An antibody Fv against an archaeal OB domain

The site on this target mixed aromatic rings with amides, hydroxyls and carboxylates, spread over strands and the loops beside them. A binder for such a surface has to cover the rings while giving partners to the polar groups it shields from water. The target was an OB domain-containing protein from a Theionarchaea archaeon, possibly a single domain of the full protein. All structures and binding outcomes described here were computed, and none was measured.

Target sequence: MRWEDNIPVINWRDAHKYYNQYVIVEGTIVDTFNSGNVCFLNFHTDYQYFTAVIFACDFPGFLMSPEVFYCGKKVYIIGIIKEYNGSPEIIVKTPQQIRVIRKGGWLYRLQ

Starting Fv: VH: QVQLQQPGAEVVKPGASVRLSCKASGYTLTDYTMNWVKQRPGQGLEWIGNINTLEDSTNHNEKFKSKATLTADTSSSTAYMQLSSLTSDDSAVYYCARIRGNPRHFLYWGQGTTLTVSS VL: DVQMTQSPASLSVSVGETVTITCRASENNDYFLAWYQQKQGKSPQLLVYAVDNLAAGVPSRFSGSGSGTQYSLKINSLQSEDFGSYYCQHMKGHIATFGSGTKLEIK

The predicted pose of the binder on its target:
């Protein structure tokens, strides 16, 4: 899937400046959580930073459990930034919204 | 390791103000919100408010909005809560606490400052 | 603001018994509920986050459950170190709310 060249690429720390905008968010997923109903792909261990969210109805579209596959990966995530419960997020419906950066080099570890 | 350091006790007179401190170590203060919690003797926990140093903003429990002023000093890695117009109802233990994760929870707590408002 | 109703307020039980503490929220938000233990003279310590996830180092005799507006903390086979106060806590947006607490005492 091809992404348009004119879509803004932003750092995950800046996501709160882009509510209701269609963007590409860059960062490393440092922590993940899956309740069985929702999956969080977190870019920081404070809740107020950007999170990519996958709902259970969309889990079948992913080849592996997304919380396992994406943890520690440097990625681009495309979508509309929404405010959910005080935090910026993108709802990810398909794996085509996430591009893993193959030469990202090193895995980020949680503090 | 993450640590939140608070003075053990403060004694102040009614009608005065006090500034309580919470010194953070083991992380960069501006990367996380700092929360404050009140506990009167023999009573439960009450959330007072928080400060988000990234956005330079605060949120308060409405009960404490006029009582507590929250600030932070990045150069000393210290969060502050000023309590004004002190009465005996303000005598309590005050904790600072830091959130971890999404889903959010209070993982790191200071040891608490016991504030005594006494003539 | 979310109102949190916690029960019982106190409970007198013996070592080896099983205890259930309940918490009801005035609003449905089932991802951001936590439970804390506080021993006398000490800071609160996290037991459970996100309804049913045990914090690191918490014994498996503790378990959380619930959904919607109603949540429970269960302690199986109480040990002497489990006596103290327990608080549920909900967070909606940037606002945290604690339950009124449950004091767990030795019978």
């Amino acid at each position: 899937m091809r992404w348009e060249d004119n879509i803004p690429v932003i750092n995950w720390r800046d996501a709160h400046k882009y509510y209701n905008q269609y963007v590409i968010v860059e960062g490393t997923i440092v922590d993940t959580f899956n309740s069985g109903n929702v999956c969080f792909l977190n870019f920081h261990t404070d809740y107020q930073y950007f999170t990519a969210v996958i709902f259970a109805c969309d889990f079948p579209g992913f080849l592996m459990s997304p919380e396992v596959f994406y943890c520690g990966k440097k990625v681009y995530i495309i979508g509309i930034i929404k405010e959910y419960n005080g935090s910026p997020e993108i709802i990810v419906k398909t794996p085509q919204q996430i591009r893993v950066i193959r030469k990202g080099g090193w895995l980020y570890r949680l503090q | 390791q993450v640590q939140l350091q608070q003075p053990g006790a403060e004694v102040v007179k009614p009608g005065a103000s006090v500034r309580l401190s919470c010194k953070a170590s083991g992380y960069t203060l501006t990367d996380y919100t700092m929360n404050w919690v009140k506990q009167r003797p023999g009573q439960g926990l009450e959330w007072i408010g928080n400060i988000n140093t990234l956005e330079d903003s605060t949120n308060h429990n409405e009960k404490f909005k006029s009582k507590a002023t929250l600030t932070a000093d990045t150069s000393s890695s210290t969060a502050y809560m000023q309590l004004s117009s002190l009465t005996s109802d303000d005598s309590a233990v005050y904790y600072c606490a830091r959130i971890r994760g999404n889903p959010r929870h209070f993982l790191y707590w200071g040891q608490g400052t016991t504030l005594t408002v006494s003539s | 603001d979310v109102q949190m109703t916690q029960s019982p307020a106190s409970l007198s039980v013996s070592v080896g018994e099983t205890v259930t503490i309940t918490c009801r929220a005035s609003e449905n938000n089932d991802y951001f509920l936590a439970w804390y233990q506080q021993k006398q003279g000490k800071s609160p310590q996290l037991l459970v986050y996100a309804v049913d996830n045990l914090a690191a180092g918490v014994p498996s005799r503790f378990s959380g459950s619930g959904s919607g507006t109603q949540y429970s903390l269960k302690i199986n086979s109480l040990q002497s170190e489990d006596f103290g106060s327990y608080y549920c806590q909900h967070m909606k947006g940037h606002i945290a709310t604690f339950g009124s607490g449950t004091k767990l005492e030795i019978k």

Residues were numbered sequentially along each chain, with no antibody numbering scheme. A script chose the replacements, and each step was compared with the reference, the best design up to that point.

Step 1 was heavy-chain N102P. In CDR-H3 of the starting design, Asn102 lay against target Phe40 and Tyr47, and hydrogen bonded to target Thr51 and, through its backbone, to Asn42. The variant ranked far lower and had no reliable binding pose. Proline lacks both a side-chain amide and a backbone NH, so it probably could not sustain that bonding.

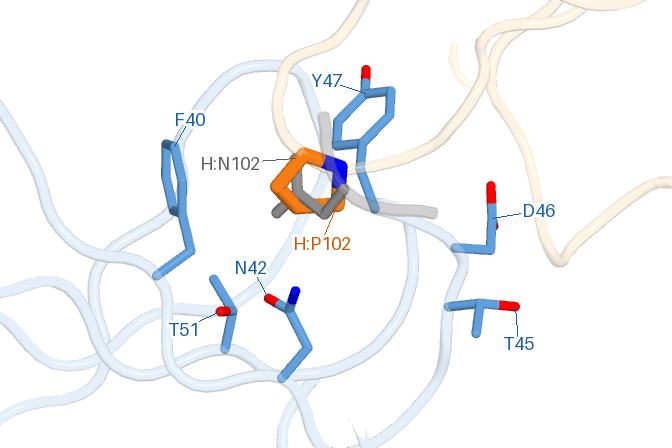
Heavy-chain N102P near target Phe40, Asn42, Tyr47 and Thr51, with the old side chain gray, the new one orange and target residues blue. These views use one predicted model apiece and draw its polar contacts as dashes; the discussion ignores those that don't recur across predictions.

Step 2, heavy-chain N102W, put an indole in place of the same asparagine, beside target Phe40, Asn42, Tyr47 and Thr51. This also ranked far lower, and its placement on the target was uncertain. The large ring may have been unable to fit the space or reproduce the amide's bonding.

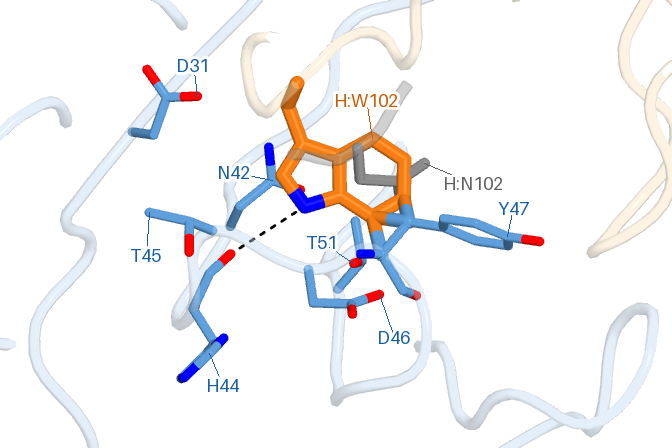
Heavy-chain N102W with target Asn42, Thr45, Tyr47 and Thr51.

Step 3 was light-chain Y31W, in CDR-L1, where the tyrosine rested on target Ser35 and Val38. The design ranked far higher and became the reference. Trp31 touched target Asn37, Val38 and Tyr84, and contacts also changed across the interface. Heavy-chain Asp31 lost its salt bridge to target Arg13 and gained a backbone hydrogen bond to Thr45. Heavy-chain Tyr32 lost its contact with target His44 and its bond to Thr45, while heavy-chain Thr33 bonded to target Asp46 and heavy-chain Asn52 settled against target Gln48. The gain may therefore have reflected a reseating of the Fv more than anything specific to the indole.

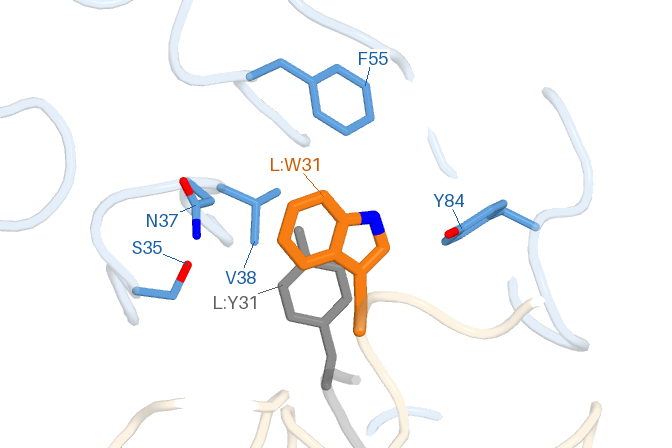
Light-chain Y31W with target Ser35, Asn37, Val38 and Tyr84.

Step 4 tried heavy-chain N102P on the new reference, where Asn102 packed against target Phe40, Asn42 and Tyr47 and hydrogen bonded to Asn42 and Thr51. It ranked far lower, again without a trustworthy pose. The light-chain tryptophan evidently did not compensate for losing the asparagine.

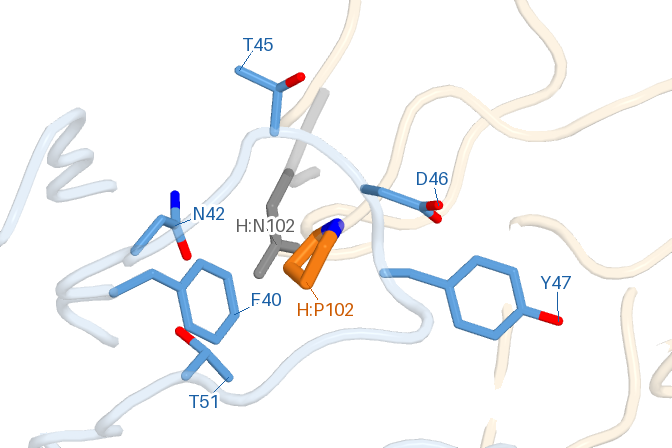
Heavy-chain N102P with target Phe40, Asn42, Tyr47 and Thr51.

Step 5, heavy-chain N52E, changed a CDR-H2 asparagine that lay on target Gln48 and hydrogen bonded to Gln48 and Tyr49. The result ranked far below the reference, and no dependable complex emerged. Glutamate is longer, cannot donate a side-chain hydrogen bond, and would bring negative charge toward target Asp46. Any of these could have disturbed this polar patch.

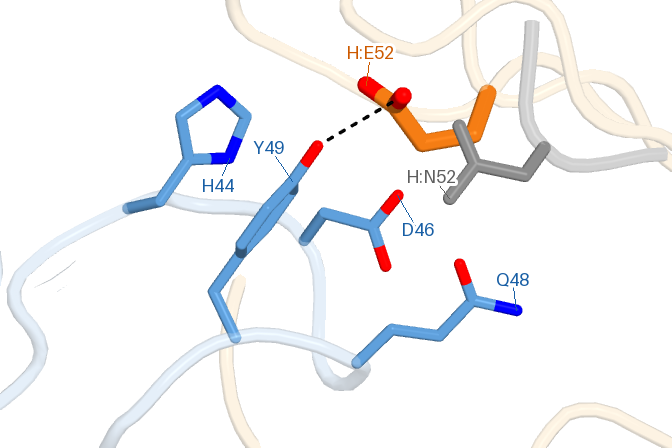
Heavy-chain N52E with target Asp46, Gln48 and Tyr49.

In step 6, heavy-chain L54W replaced a CDR-H2 leucine that leaned on target Tyr49. The variant ranked lower. Trp54 still touched that tyrosine, heavy-chain Asn102 gained a backbone bond to target Asn42, and light-chain Trp31 gained contact with target Phe40. These contacts did not explain the drop, though the larger ring had found no new partner.

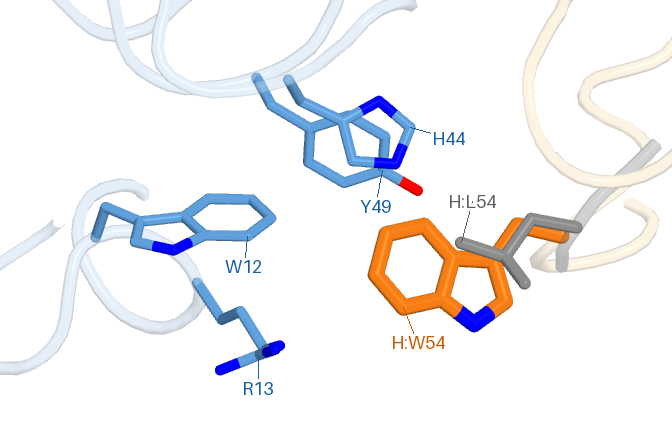
Heavy-chain L54W with target Trp12, Arg13, His44 and Tyr49.

Step 7 was heavy-chain N102F, at the asparagine that bonded to target Asn42 and Thr51 beside Phe40 and Tyr47. Phenylalanine ranked far lower and left the pose unresolved. Although the neighbors included aromatic rings, a phenyl group would offer nothing to the target's amide and hydroxyl, and might crowd them.

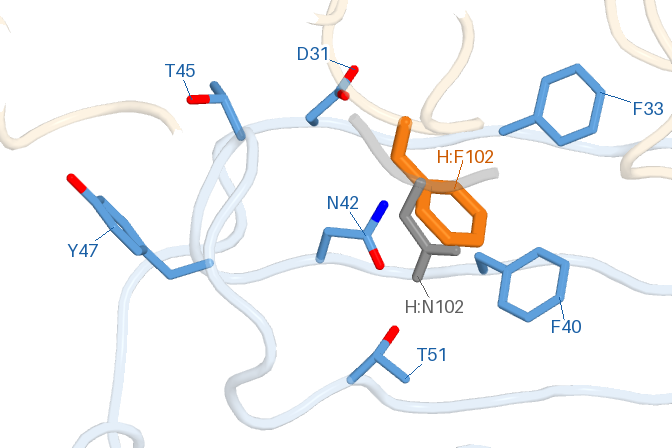
Heavy-chain N102F with target Phe40, Asn42, Tyr47 and Thr51.

Step 8, heavy-chain I99R, altered a CDR-H3 isoleucine that sat against target Asp46 and Tyr47. It ranked far lower, with no credible binding geometry. Arginine could in principle pair with the aspartate, but its long, charged side chain was probably a poor substitute for compact nonpolar packing.

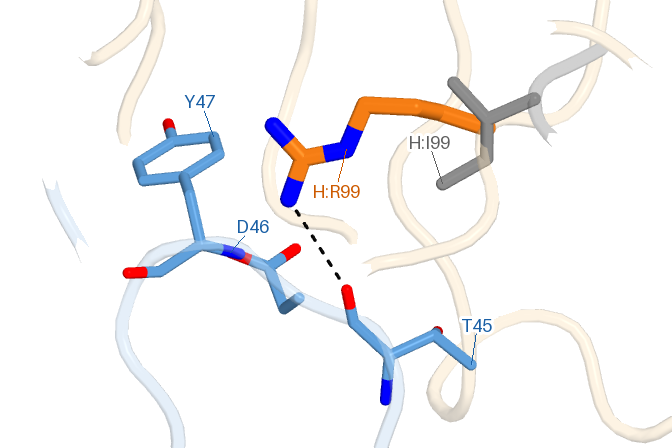
Heavy-chain I99R with target Thr45, Asp46 and Tyr47.

Step 9 repeated heavy-chain N102W, now with light-chain Trp31 present, removing the amide that bonded to target Asn42 and Thr51. Once more the design ranked far lower and could not be placed with confidence. The position seemed no more able to take an indole than before.

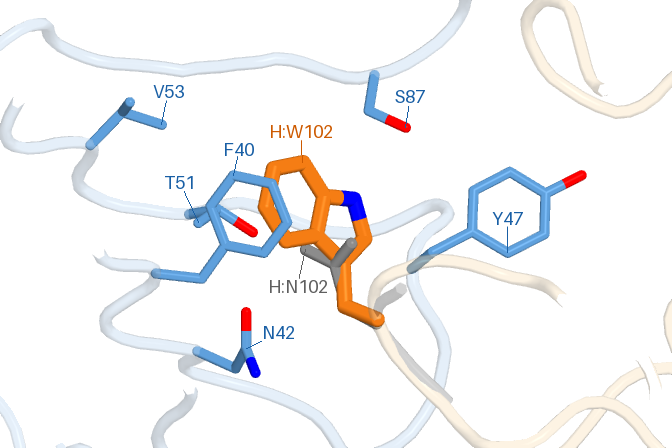
Heavy-chain N102W laid onto the earlier design's pose, with target Phe40, Asn42, Tyr47 and Thr51.

Step 10 was heavy-chain L54Y, another replacement of the leucine on target Tyr49. This one ranked far lower. Tyr54 only grazed target Arg13 and Tyr49. Its neighbor, heavy-chain Glu55, lost both packing and hydrogen bonding with target Tyr49, and heavy-chain Asn102 no longer packed against target Asn42. New interactions formed from heavy-chain Tyr32, Arg100 and Arg104 to target Thr45, Asp31 and Ser87, respectively, but did not make up the difference. With step 6, this suggested that aromatic rings fitted this edge of the site less well than leucine.

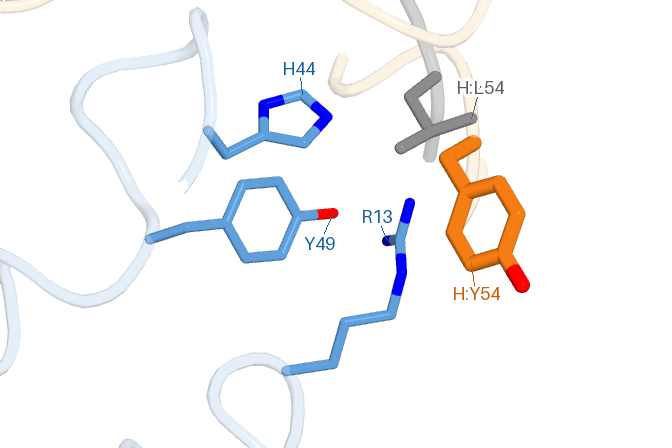
Heavy-chain L54Y with target Arg13, His44 and Tyr49.

Step 11, light-chain Y49L, changed a framework tyrosine just before CDR-L2 that packed against target Phe33. The design ranked far higher and took over as the reference, now carrying light-chain Y31W/Y49L. Leu49 kept the contact with Phe33. Heavy-chain Arg100 joined it on that ring and formed a salt bridge with target Asp31, and light-chain Asn53 bonded to the backbone of target Ser35. Light-chain Met91 lost a backbone bond to target Asn85. The smaller side chain plausibly let its neighbors close around Phe33. The salt bridge alone was unlikely to account for the gain, since it had also appeared in step 10.

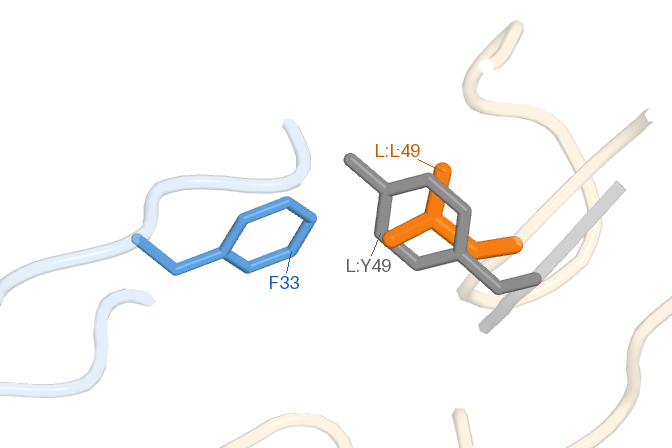
Light-chain Y49L with target Phe33.

Step 12 was heavy-chain N102Y. The asparagine still touched target Phe40, Asn42 and Tyr47 and bonded to Asn42 and Thr51. Tyrosine ranked far lower. It did yield a pose, lying against Phe40 and Thr51 with a backbone bond to Asn42, but the bond to Thr51 and the packing on Tyr47 were gone. Heavy-chain Arg100 and Arg104 gained bonds to the target's Thr32 backbone and Ser87, while heavy-chain Thr33 lost bonds to target Asp46 and Gln48, and heavy-chain Asn52 lost its bond to target Tyr49. Accommodating the ring appeared to cost both local bonding and part of the neighboring network.

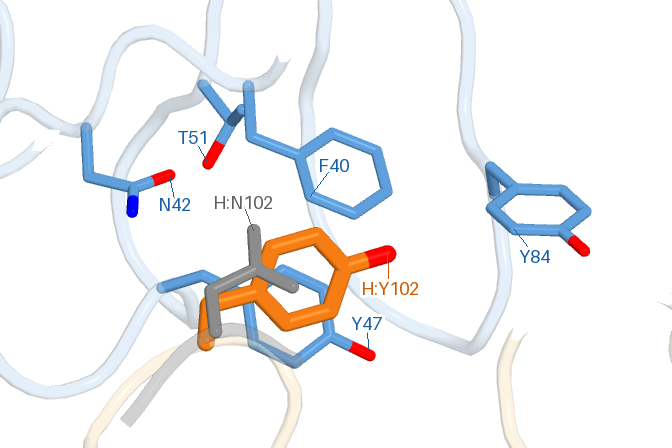
Heavy-chain N102Y with target Phe40, Asn42, Tyr47 and Thr51.

Step 13, heavy-chain E55R, reversed the charge of a CDR-H2 glutamate that lay against target Tyr49 and hydrogen bonded to it. The variant ranked far below the reference. Arg55 touched target His16 instead, heavy-chain Asn52 lost its own bond to Tyr49, and heavy-chain Arg100 came off target Phe33. A carboxylate can accept a hydrogen bond from a tyrosine hydroxyl, whereas arginine is a donor, so the swap probably loosened the hold on Tyr49.

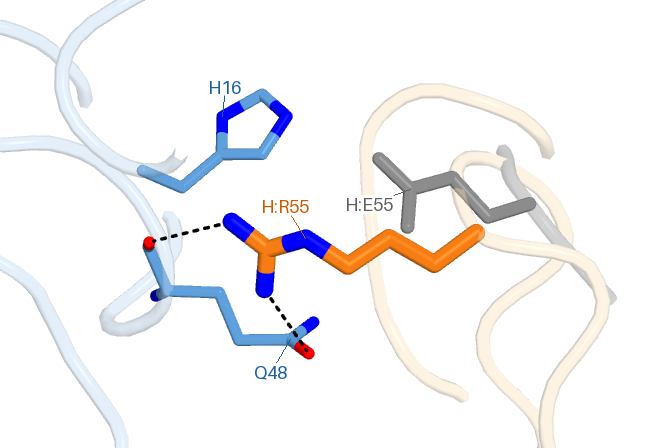
Heavy-chain E55R with target His16 and Gln48, the old binder laid onto the new pose.

Step 14, light-chain W31Y, restored the original tyrosine where Trp31 now covered target Val38, Phe40, Phe55 and Tyr84. It ranked about level with the reference, which was retained. Tyr31 reached the same residues, a different set from the one it had touched at the start. With light-chain Leu49 present, the Fv apparently no longer needed tryptophan to sit on this patch.

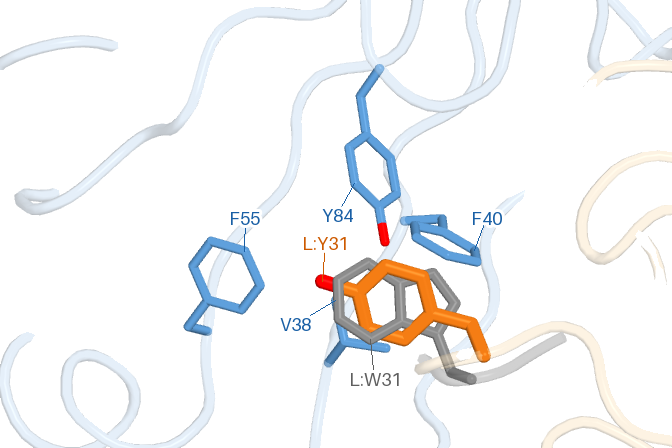
Light-chain W31Y with target Val38, Phe40, Phe55 and Tyr84.

Step 15 was heavy-chain I99L, exchanging the isoleucine on target Asp46 and Tyr47 for its isomer. Leucine ranked lower. It kept Tyr47 but lost Asp46. Heavy-chain Tyr32 picked up contacts with target His44 and Asp46 and a bond to Thr45, while heavy-chain Asp31 and Thr33 lost bonds to target Thr45 and Gln48, and heavy-chain Asn52 lost its packing on Gln48. Because size and polarity were unchanged, the shape of isoleucine's beta branch probably mattered.

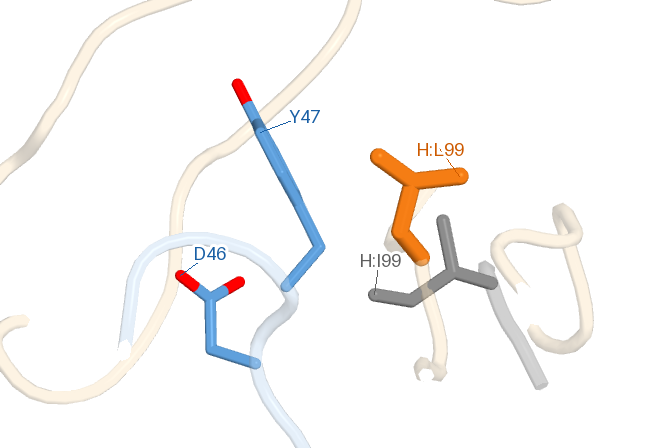
Heavy-chain I99L with target Asp46 and Tyr47.

Step 16, light-chain W31I, put an aliphatic side chain in place of the indole on target Val38, Phe40, Phe55 and Tyr84. The rank was essentially unchanged, and the reference stood. Ile31 touched only Val38 and Phe40, and heavy-chain Arg100 lost its packing on target Phe33. Covering the nearer hydrophobic residues seemed to be enough in this background.

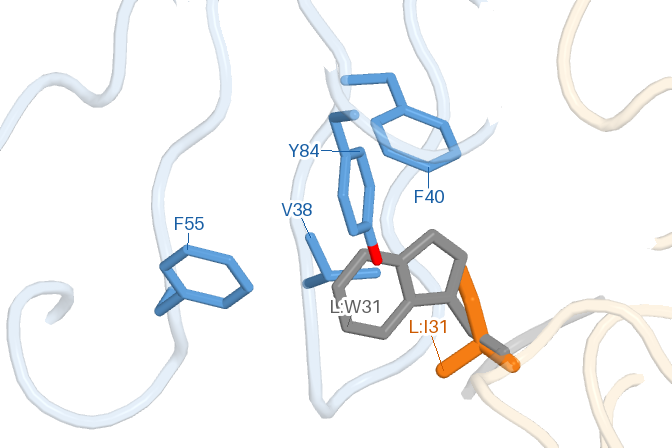
Light-chain W31I with target Val38, Phe40, Phe55 and Tyr84.

The best design overall was light-chain Y31W/Y49L, with the heavy chain unchanged. It ranked far higher than the start, and its interface was predicted with confidence.

Final Fv: VH: QVQLQQPGAEVVKPGASVRLSCKASGYTLTDYTMNWVKQRPGQGLEWIGNINTLEDSTNHNEKFKSKATLTADTSSSTAYMQLSSLTSDDSAVYYCARIRGNPRHFLYWGQGTTLTVSS VL: DVQMTQSPASLSVSVGETVTITCRASENNDWFLAWYQQKQGKSPQLLVLAVDNLAAGVPSRFSGSGSGTQYSLKINSLQSEDFGSYYCQHMKGHIATFGSGTKLEIK

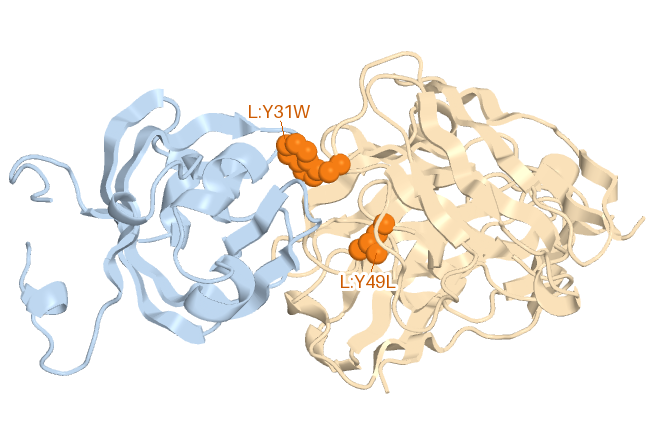
The whole final complex, with the target pale blue, the binder pale orange and the side chains that differ from the start as orange spheres.

For this target, the predictions favored a close, largely polar heavy-chain fit along the stretch from Thr45 to Tyr49. Heavy-chain Asn102 supplied a small amide for target Asn42 and Thr51, and heavy-chain Ile99 a beta-branched nonpolar side chain against target Asp46 and Tyr47. In CDR-H2, they favored a neutral amide at 52, leucine at 54 and a carboxylate at 55, gathered around target Gln48 and Tyr49. Heavy-chain Thr33 and Arg104 and light-chain His94 also bonded to the target, but were never varied.

On the light chain, the predictions favored leucine over tyrosine at 49, sharing target Phe33 with heavy-chain Arg100 and Pro103. With that leucine in place, tryptophan, tyrosine and isoleucine served about equally at light-chain 31, over target Val38 and Phe40. The heavy-chain changes they disfavored were proline or aromatic rings at 102, aromatic rings at 54, glutamate at 52, arginine at 55 or 99, and even leucine at 99.